# Fitting a minibinder to a FlbD family protein

A single phenylalanine is the only aromatic residue in this site. It sits on a helix rich in small side chains, next to a strand bearing two glutamates. The target is a flagellar FlbD family protein from a Bacillota bacterium, and the binder has 94 residues.

Target sequence: MIKVHRLDGKDFYLNANLIETVEAVPDTLITLTTGRRLFVQETVSEVVGLATGFFAKVANHEWIGREP

Starting binder: SRRRRIRRLLRQFRRFFRAIAAGRIRFRIRPEEKGIARDILRPFLRALRAAGASDSEIERTAREGARDIAQEFPGLSRAEIERQGREVVREVLQ

Every structure and binding effect here is predicted by computation, and none is measured. Each mutant is compared with the parent sequence, the best design up to that point. All changes are in the binder, and the target's residues are identified as such.

## The target's helix and strand

We begin with p.Ile29Ser/p.Ile40Val. Ile29, in the binder's long loop, touches target Val44, while Ile40, in the second helix, meets target Val48 and Thr52. The result is a large predicted loss, and the parent stays. No reliable complex emerges, perhaps because both changes strip carbon from a hydrophobic patch.

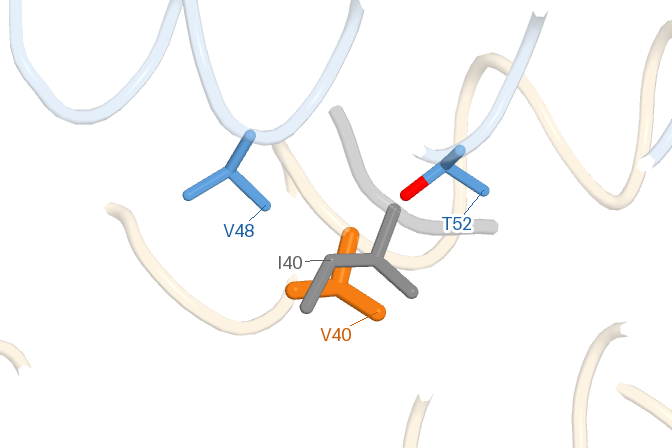
The p.Ile40Val change beside target Val48 and Thr52, with the old side chain gray, the new one orange and target residues blue. These views use one predicted model apiece and draw its polar contacts as dashes; the discussion ignores those that don't recur across predictions.

In p.Leu9Val/p.Arg28Lys, first-helix Leu9 starts against target Ala56 and Ala59. Loop residue Arg28 touches target Glu23 and pairs its backbone with target Val22. This mutant is superior by the score and becomes the parent. Val9 retains only Ala59, but Lys28 keeps the old contacts, reaches target Thr21 and forms a salt bridge with Glu23. That charge pair may help, though neither change is tested alone.

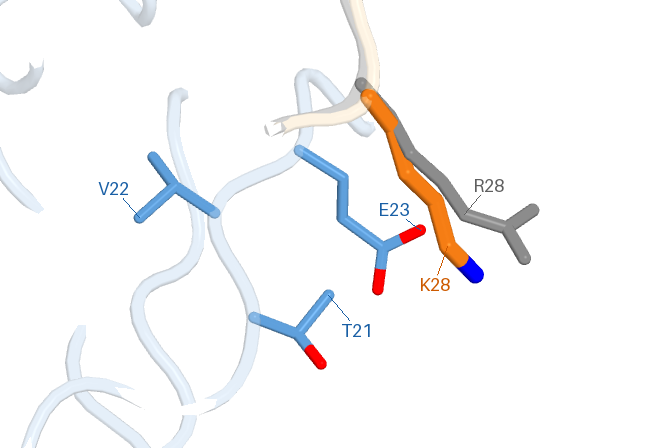
The p.Arg28Lys change beside target Thr21, Val22 and Glu23.

Next comes p.Lys28Glu/p.Arg30Ala/p.Glu33Asp/p.Pro43Ile. Besides that lysine, it replaces the loop's Arg30, against target Ala24, and Glu33, grazing target Val44 and Ser45, plus second-helix Pro43, against target Thr52 and Gly53. The predicted loss is large, so we discard it. No dependable binding arrangement is found. Glu28 could repel Glu23, and isoleucine could crowd the target helix.

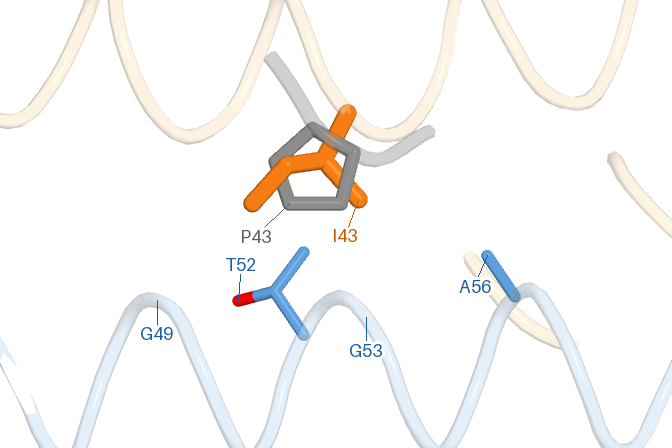
The p.Pro43Ile change near target Gly49, Thr52, Gly53 and Ala56.

## The strand edge and the helix rim

Consider p.Arg26His/p.Lys28Ile. In the loop, Arg26 pairs its backbone with target Glu20 and Val22, makes a salt bridge with Glu20 and hydrogen-bonds to target Thr21; Lys28 bridges to target Glu23. The mutant is inferior by the score and is set aside. Backbone pairing survives, but both salt bridges disappear, plausibly leaving the acidic strand less well matched.

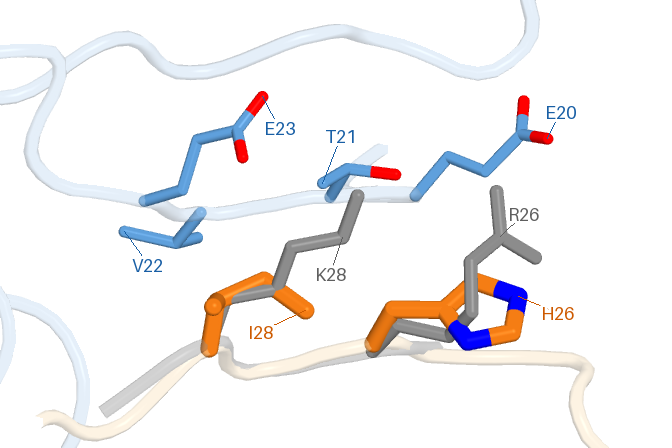
The p.Arg26His/p.Lys28Ile changes beside target Glu20, Thr21, Val22 and Glu23.

With p.Ile25Phe/p.Ala47Glu, we alter a loop residue touching target Ile19 and a second-helix residue brushing target Ala56 and Asn60. The score is essentially unchanged, and the parent stands. Phe25 still meets Ile19, while Glu47 contacts Ala56 and target Lys57 and hydrogen-bonds to Asn60. Losing the Lys28 salt bridge and binder Asp39's bond to target Ser45 may offset these additions.

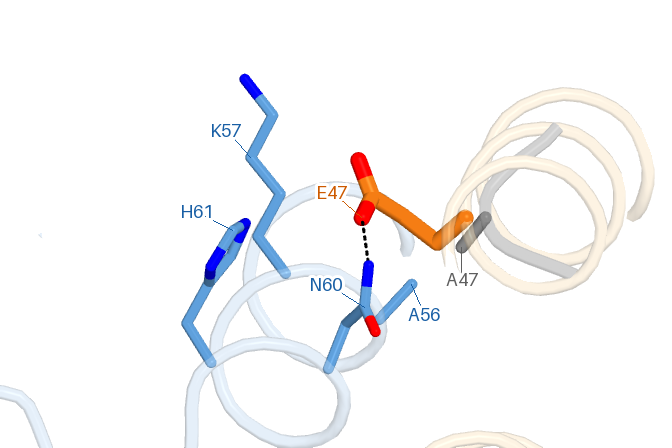
The p.Ala47Glu change near target Ala56, Lys57, Asn60 and His61.

The mutant p.Arg26Asn/p.Asp68Asn replaces the arginine bonded to target Glu20 and Thr21, along with a third-helix aspartate that has no lasting target contact. We get a predicted gain and a new parent. Asn26 preserves the pairing and adds a hydrogen bond to Glu20's backbone, while Asn68 stays off the interface. Both strand salt bridges vanish, so the contacts do not readily explain the gain.

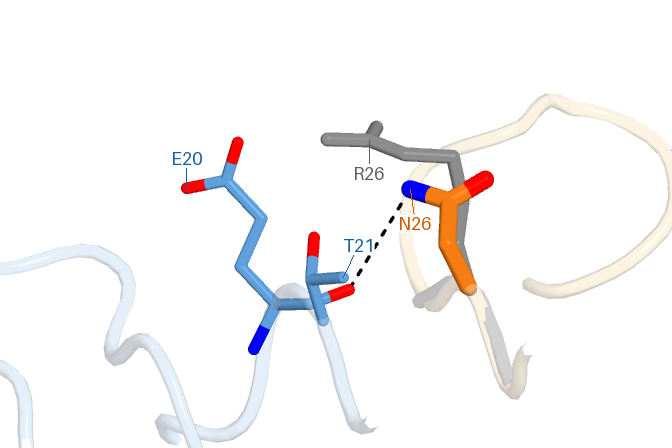
The p.Arg26Asn change beside target Glu20 and Thr21.

Now take p.Arg5Gln/p.Arg8Val/p.Lys34Ser/p.Pro43Tyr. In the first helix, Arg5 has no regular partner and Arg8 touches target Ala59. Loop residue Lys34 skims target Ser45, and Pro43 faces target Thr52 and Gly53. Far inferior by the score, this mutant is dropped. Its placement on the target is uncertain. Tyrosine may be too big where proline fits closely against glycine, although the other changes could contribute.

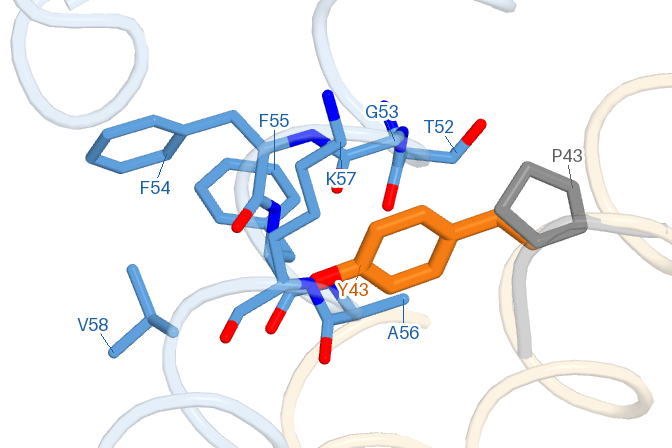
The p.Pro43Tyr change, overlaid on the parent's pose, near target Thr52, Gly53, Phe55, Ala56 and their neighbors.

In p.Asn26Arg/p.Asp39Asn, Asn26 starts out bonded to the backbone of target Glu20 and Val22. Second-helix Asp39 hydrogen-bonds to target Ser45 and, through its backbone, to target Thr52. A predicted gain makes this the parent. Both strand salt bridges return, and Asn39 adds a bond to Ser45's backbone, probably because an amide can donate hydrogen bonds as aspartate cannot. Binder Glu33 and Lys34 also bond to Ser45. Since position 26 is back to arginine, the net advance over these two accepted mutants belongs jointly to Asn39 and Asn68.

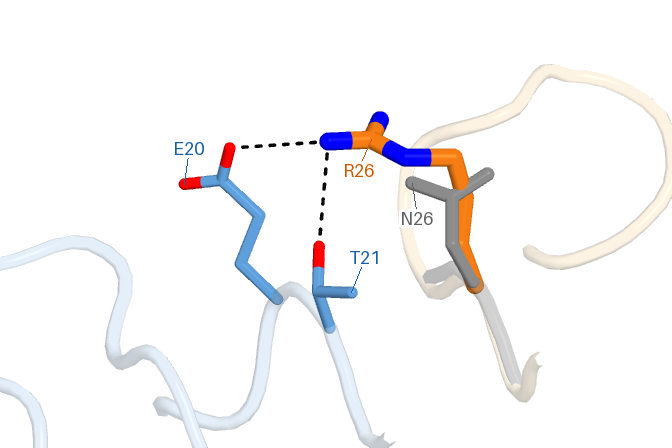
The p.Asn26Arg change beside target Glu20 and Thr21.

## The aromatic contacts

We turn to p.Phe44Met/p.Asp55Ser. The binder's second-helix Phe44 spans target Thr52, Phe55 and Ala56, while its third-helix Asp55 has no stable target contact. The outcome is a predicted loss, leaving the parent in place. Met44 reaches only Thr52, and binder Phe16 loses its own contact with that residue. A flexible chain seems a poor substitute for the broad ring.

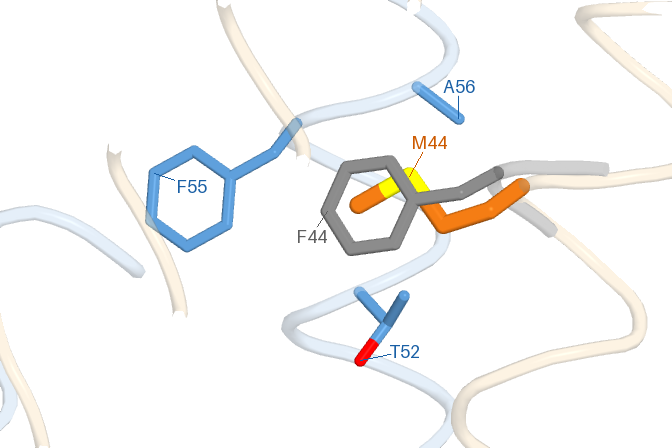
The p.Phe44Met change beside target Thr52, Phe55 and Ala56.

The mutant p.Gln12Arg/p.Lys28Arg/p.Glu33Ser/p.Phe44Leu alters that same ring and the lysine bridging to target Glu23. It also replaces first-helix Gln12, against target Ala59, and Glu33, bonded to target Ser45's backbone. By the score it is far inferior, and we reject it. Arg12 adds a bond to target Phe55's backbone and Arg28 keeps the salt bridge, but Ser33 and Leu44 lose hold of the target. The missing ring is a likely contributor.

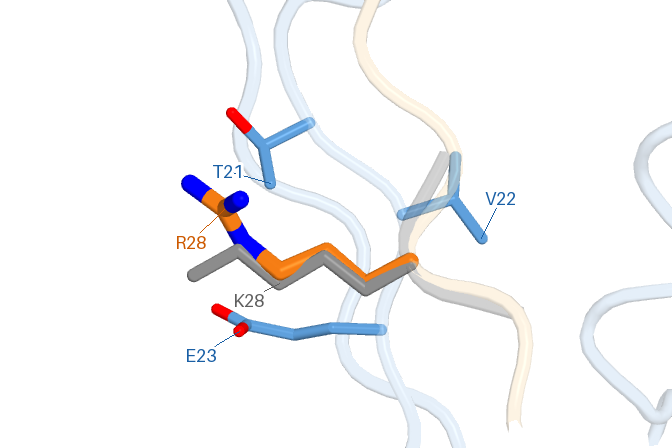
The p.Lys28Arg change beside target Thr21, Val22 and Glu23.

With p.Phe27Gln/p.Arg30Glu, we change the loop's Phe27, which lies across target Val22 and Val48, and Arg30, which meets target Ala24. A large predicted loss follows, and the parent remains. No trustworthy complex is modelled. Glutamine probably suits the valines poorly, and Glu30 brings negative charge toward an acidic strand.

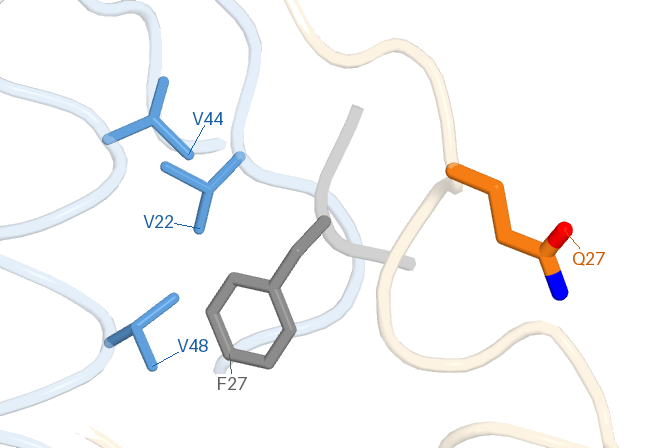
The p.Phe27Gln change, overlaid on the parent's pose, near target Val22, Val44 and Val48.

In p.Gln12Trp/p.Lys28Val, the outgoing glutamine touches target Ala59, and the lysine contacts target Thr21, Val22 and Glu23. The score is about level, so we keep the parent. Trp12 spreads over target Phe55, Val58 and Ala59. Val28 maintains backbone pairing, but both strand salt bridges go. Added hydrophobic contact may balance the lost polar ones.

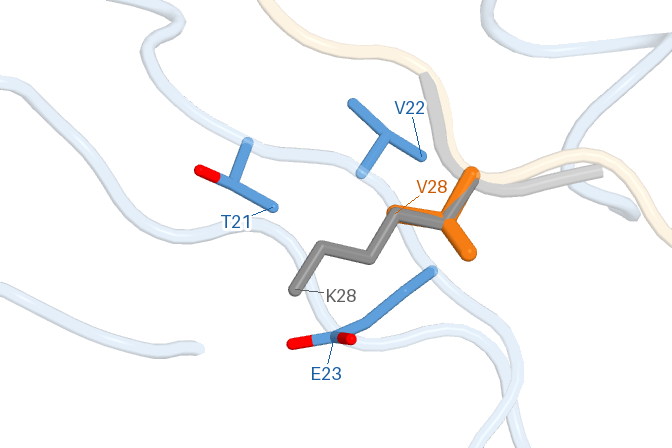
The p.Lys28Val change beside target Thr21, Val22 and Glu23.

## The binder's loop and its neighbors

For p.Arg24Glu/p.Arg26Phe, loop residue Arg24 starts in faint contact with target Ile19 and Glu20, and Arg26 is bonded to Glu20 and target Thr21. This one is inferior by the score and is not kept. Glu24 remains peripheral, and Phe26 preserves the backbone pairing, but neither strand salt bridge survives. Unlike arginine or asparagine, the ring offers no side-chain hydrogen bond, and the new acid may repel Glu20.

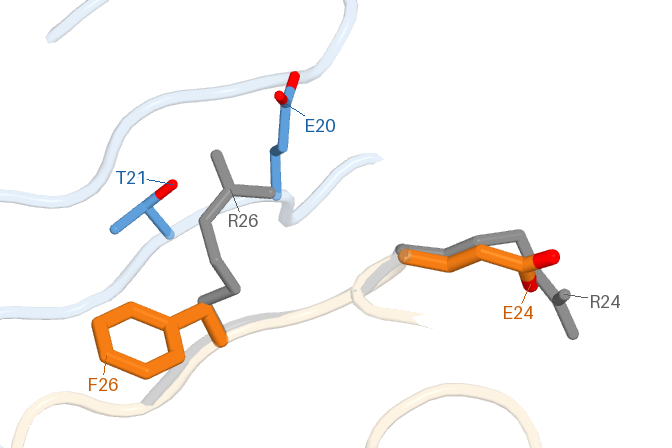
The p.Arg24Glu/p.Arg26Phe changes beside target Glu20 and Thr21.

Next is p.Lys28Arg/p.Asn39Pro/p.Phe44Ile/p.Ala66Glu. Lys28 bridges to target Glu23, Asn39 bonds to target Ser45 and Thr52, and Phe44 covers target Thr52, Phe55 and Ala56. Third-helix Ala66 has no consistent target partner. We see a large predicted loss and retain the parent. Arg28 adds backbone pairing with target Ala24, but Pro39 gives up the Ser45 hydrogen bonds, and neither Ile44 nor Glu66 holds a target contact. Weakened anchoring of the second helix may outweigh the extra pairing.

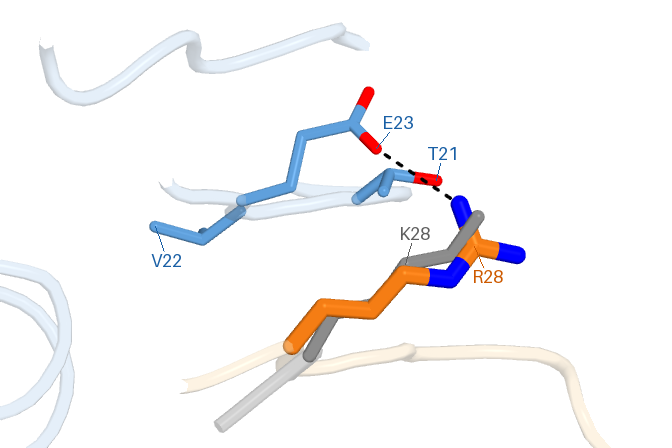
The p.Lys28Arg change with target Thr21, Val22 and Glu23.

In p.Phe27Trp/p.Arg30His, we again replace the ring against target Val22 and Val48 and the arginine against target Ala24. The mutant proves far inferior by the score and is discarded. Trp27 also reaches target Ala51 and Thr52, but His30 disengages, and binder Arg26 loses its bonds to Val22 and target Thr21. The larger ring may push the loop out of alignment.

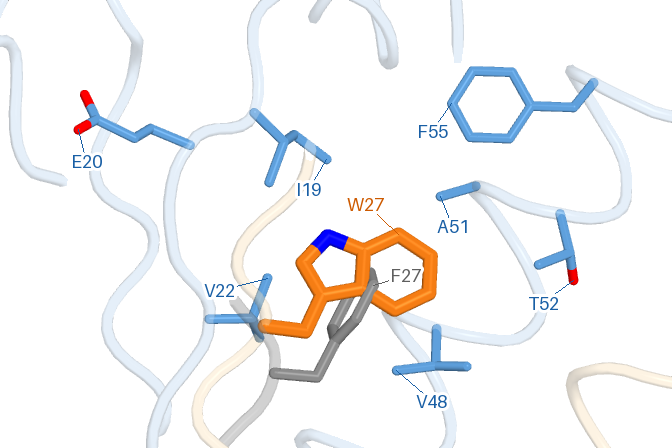
The p.Phe27Trp change among target Ile19, Glu20, Val22, Val48, Ala51, Thr52 and Phe55.

Take p.Ala22Thr/p.Glu33Asp/p.Lys34Glu/p.Ala66Ile. The alanines, in the first and third helices, lack persistent target contacts, while Glu33 and Lys34 each hydrogen-bond to target Ser45. The result is a predicted gain, and all four changes are kept. Glu34 retains its backbone bond, Asp33 only brushes target Val44, and Thr22 and Ile66 stay off the interface. Binder Ile25 now meets target Phe55, and Asn39 meets target Gly49. The binder may sit more snugly, but no single change can be credited.

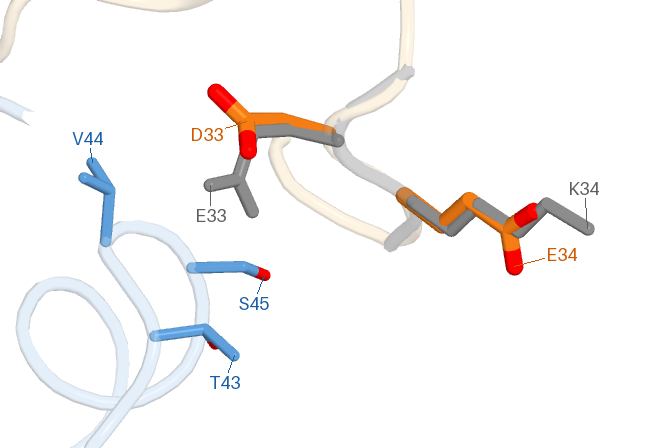
The p.Glu33Asp/p.Lys34Glu changes near target Thr43, Val44 and Ser45.

## What the target wants

That last mutant is the best overall, far superior to the starting binder by the score, with a confidently predicted interface.

Final binder: SRRRRIRRVLRQFRRFFRAIATGRIRFKIRPEDEGIARNILRPFLRALRAAGASDSEIERTAREGIRNIAQEFPGLSRAEIERQGREVVREVLQ

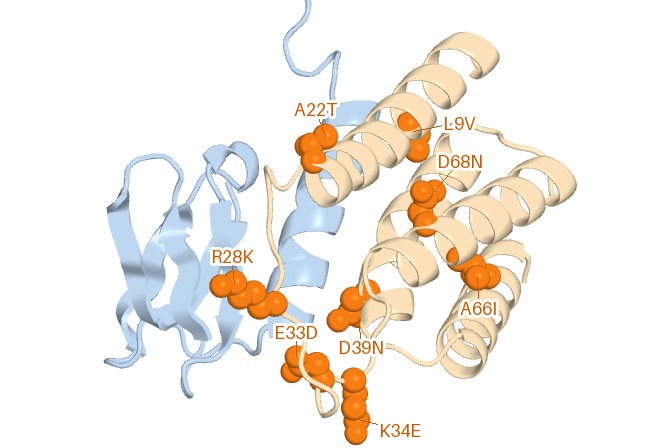
The final complex, with the target pale blue, the binder pale orange and side chains that differ from the start as orange spheres.

Because changes come in groups, these preferences are inferences. Along the target's strand, the predictions favor backbone pairing from binder positions 26 and 28. Arginine and lysine there complement target Glu20 and Glu23, though Asn26 and Val28 show that the salt bridges are not indispensable.

On the hydrophobic face, the predictions favor binder Phe27 across target Val22 and Val48, Ile40 against Val48, and Phe16 and Phe44 over target Thr52 and Phe55. They also favor compact Pro43 opposite target Gly53, an amide at binder position 39 for target Ser45, and Arg30 beside target Ala24.

The changes to avoid are those that accompany predicted losses: giving up the ring at binder position 44, making 27 polar or larger, adding bulk at 43, replacing Arg30, or placing acids beside the target's strand glutamates.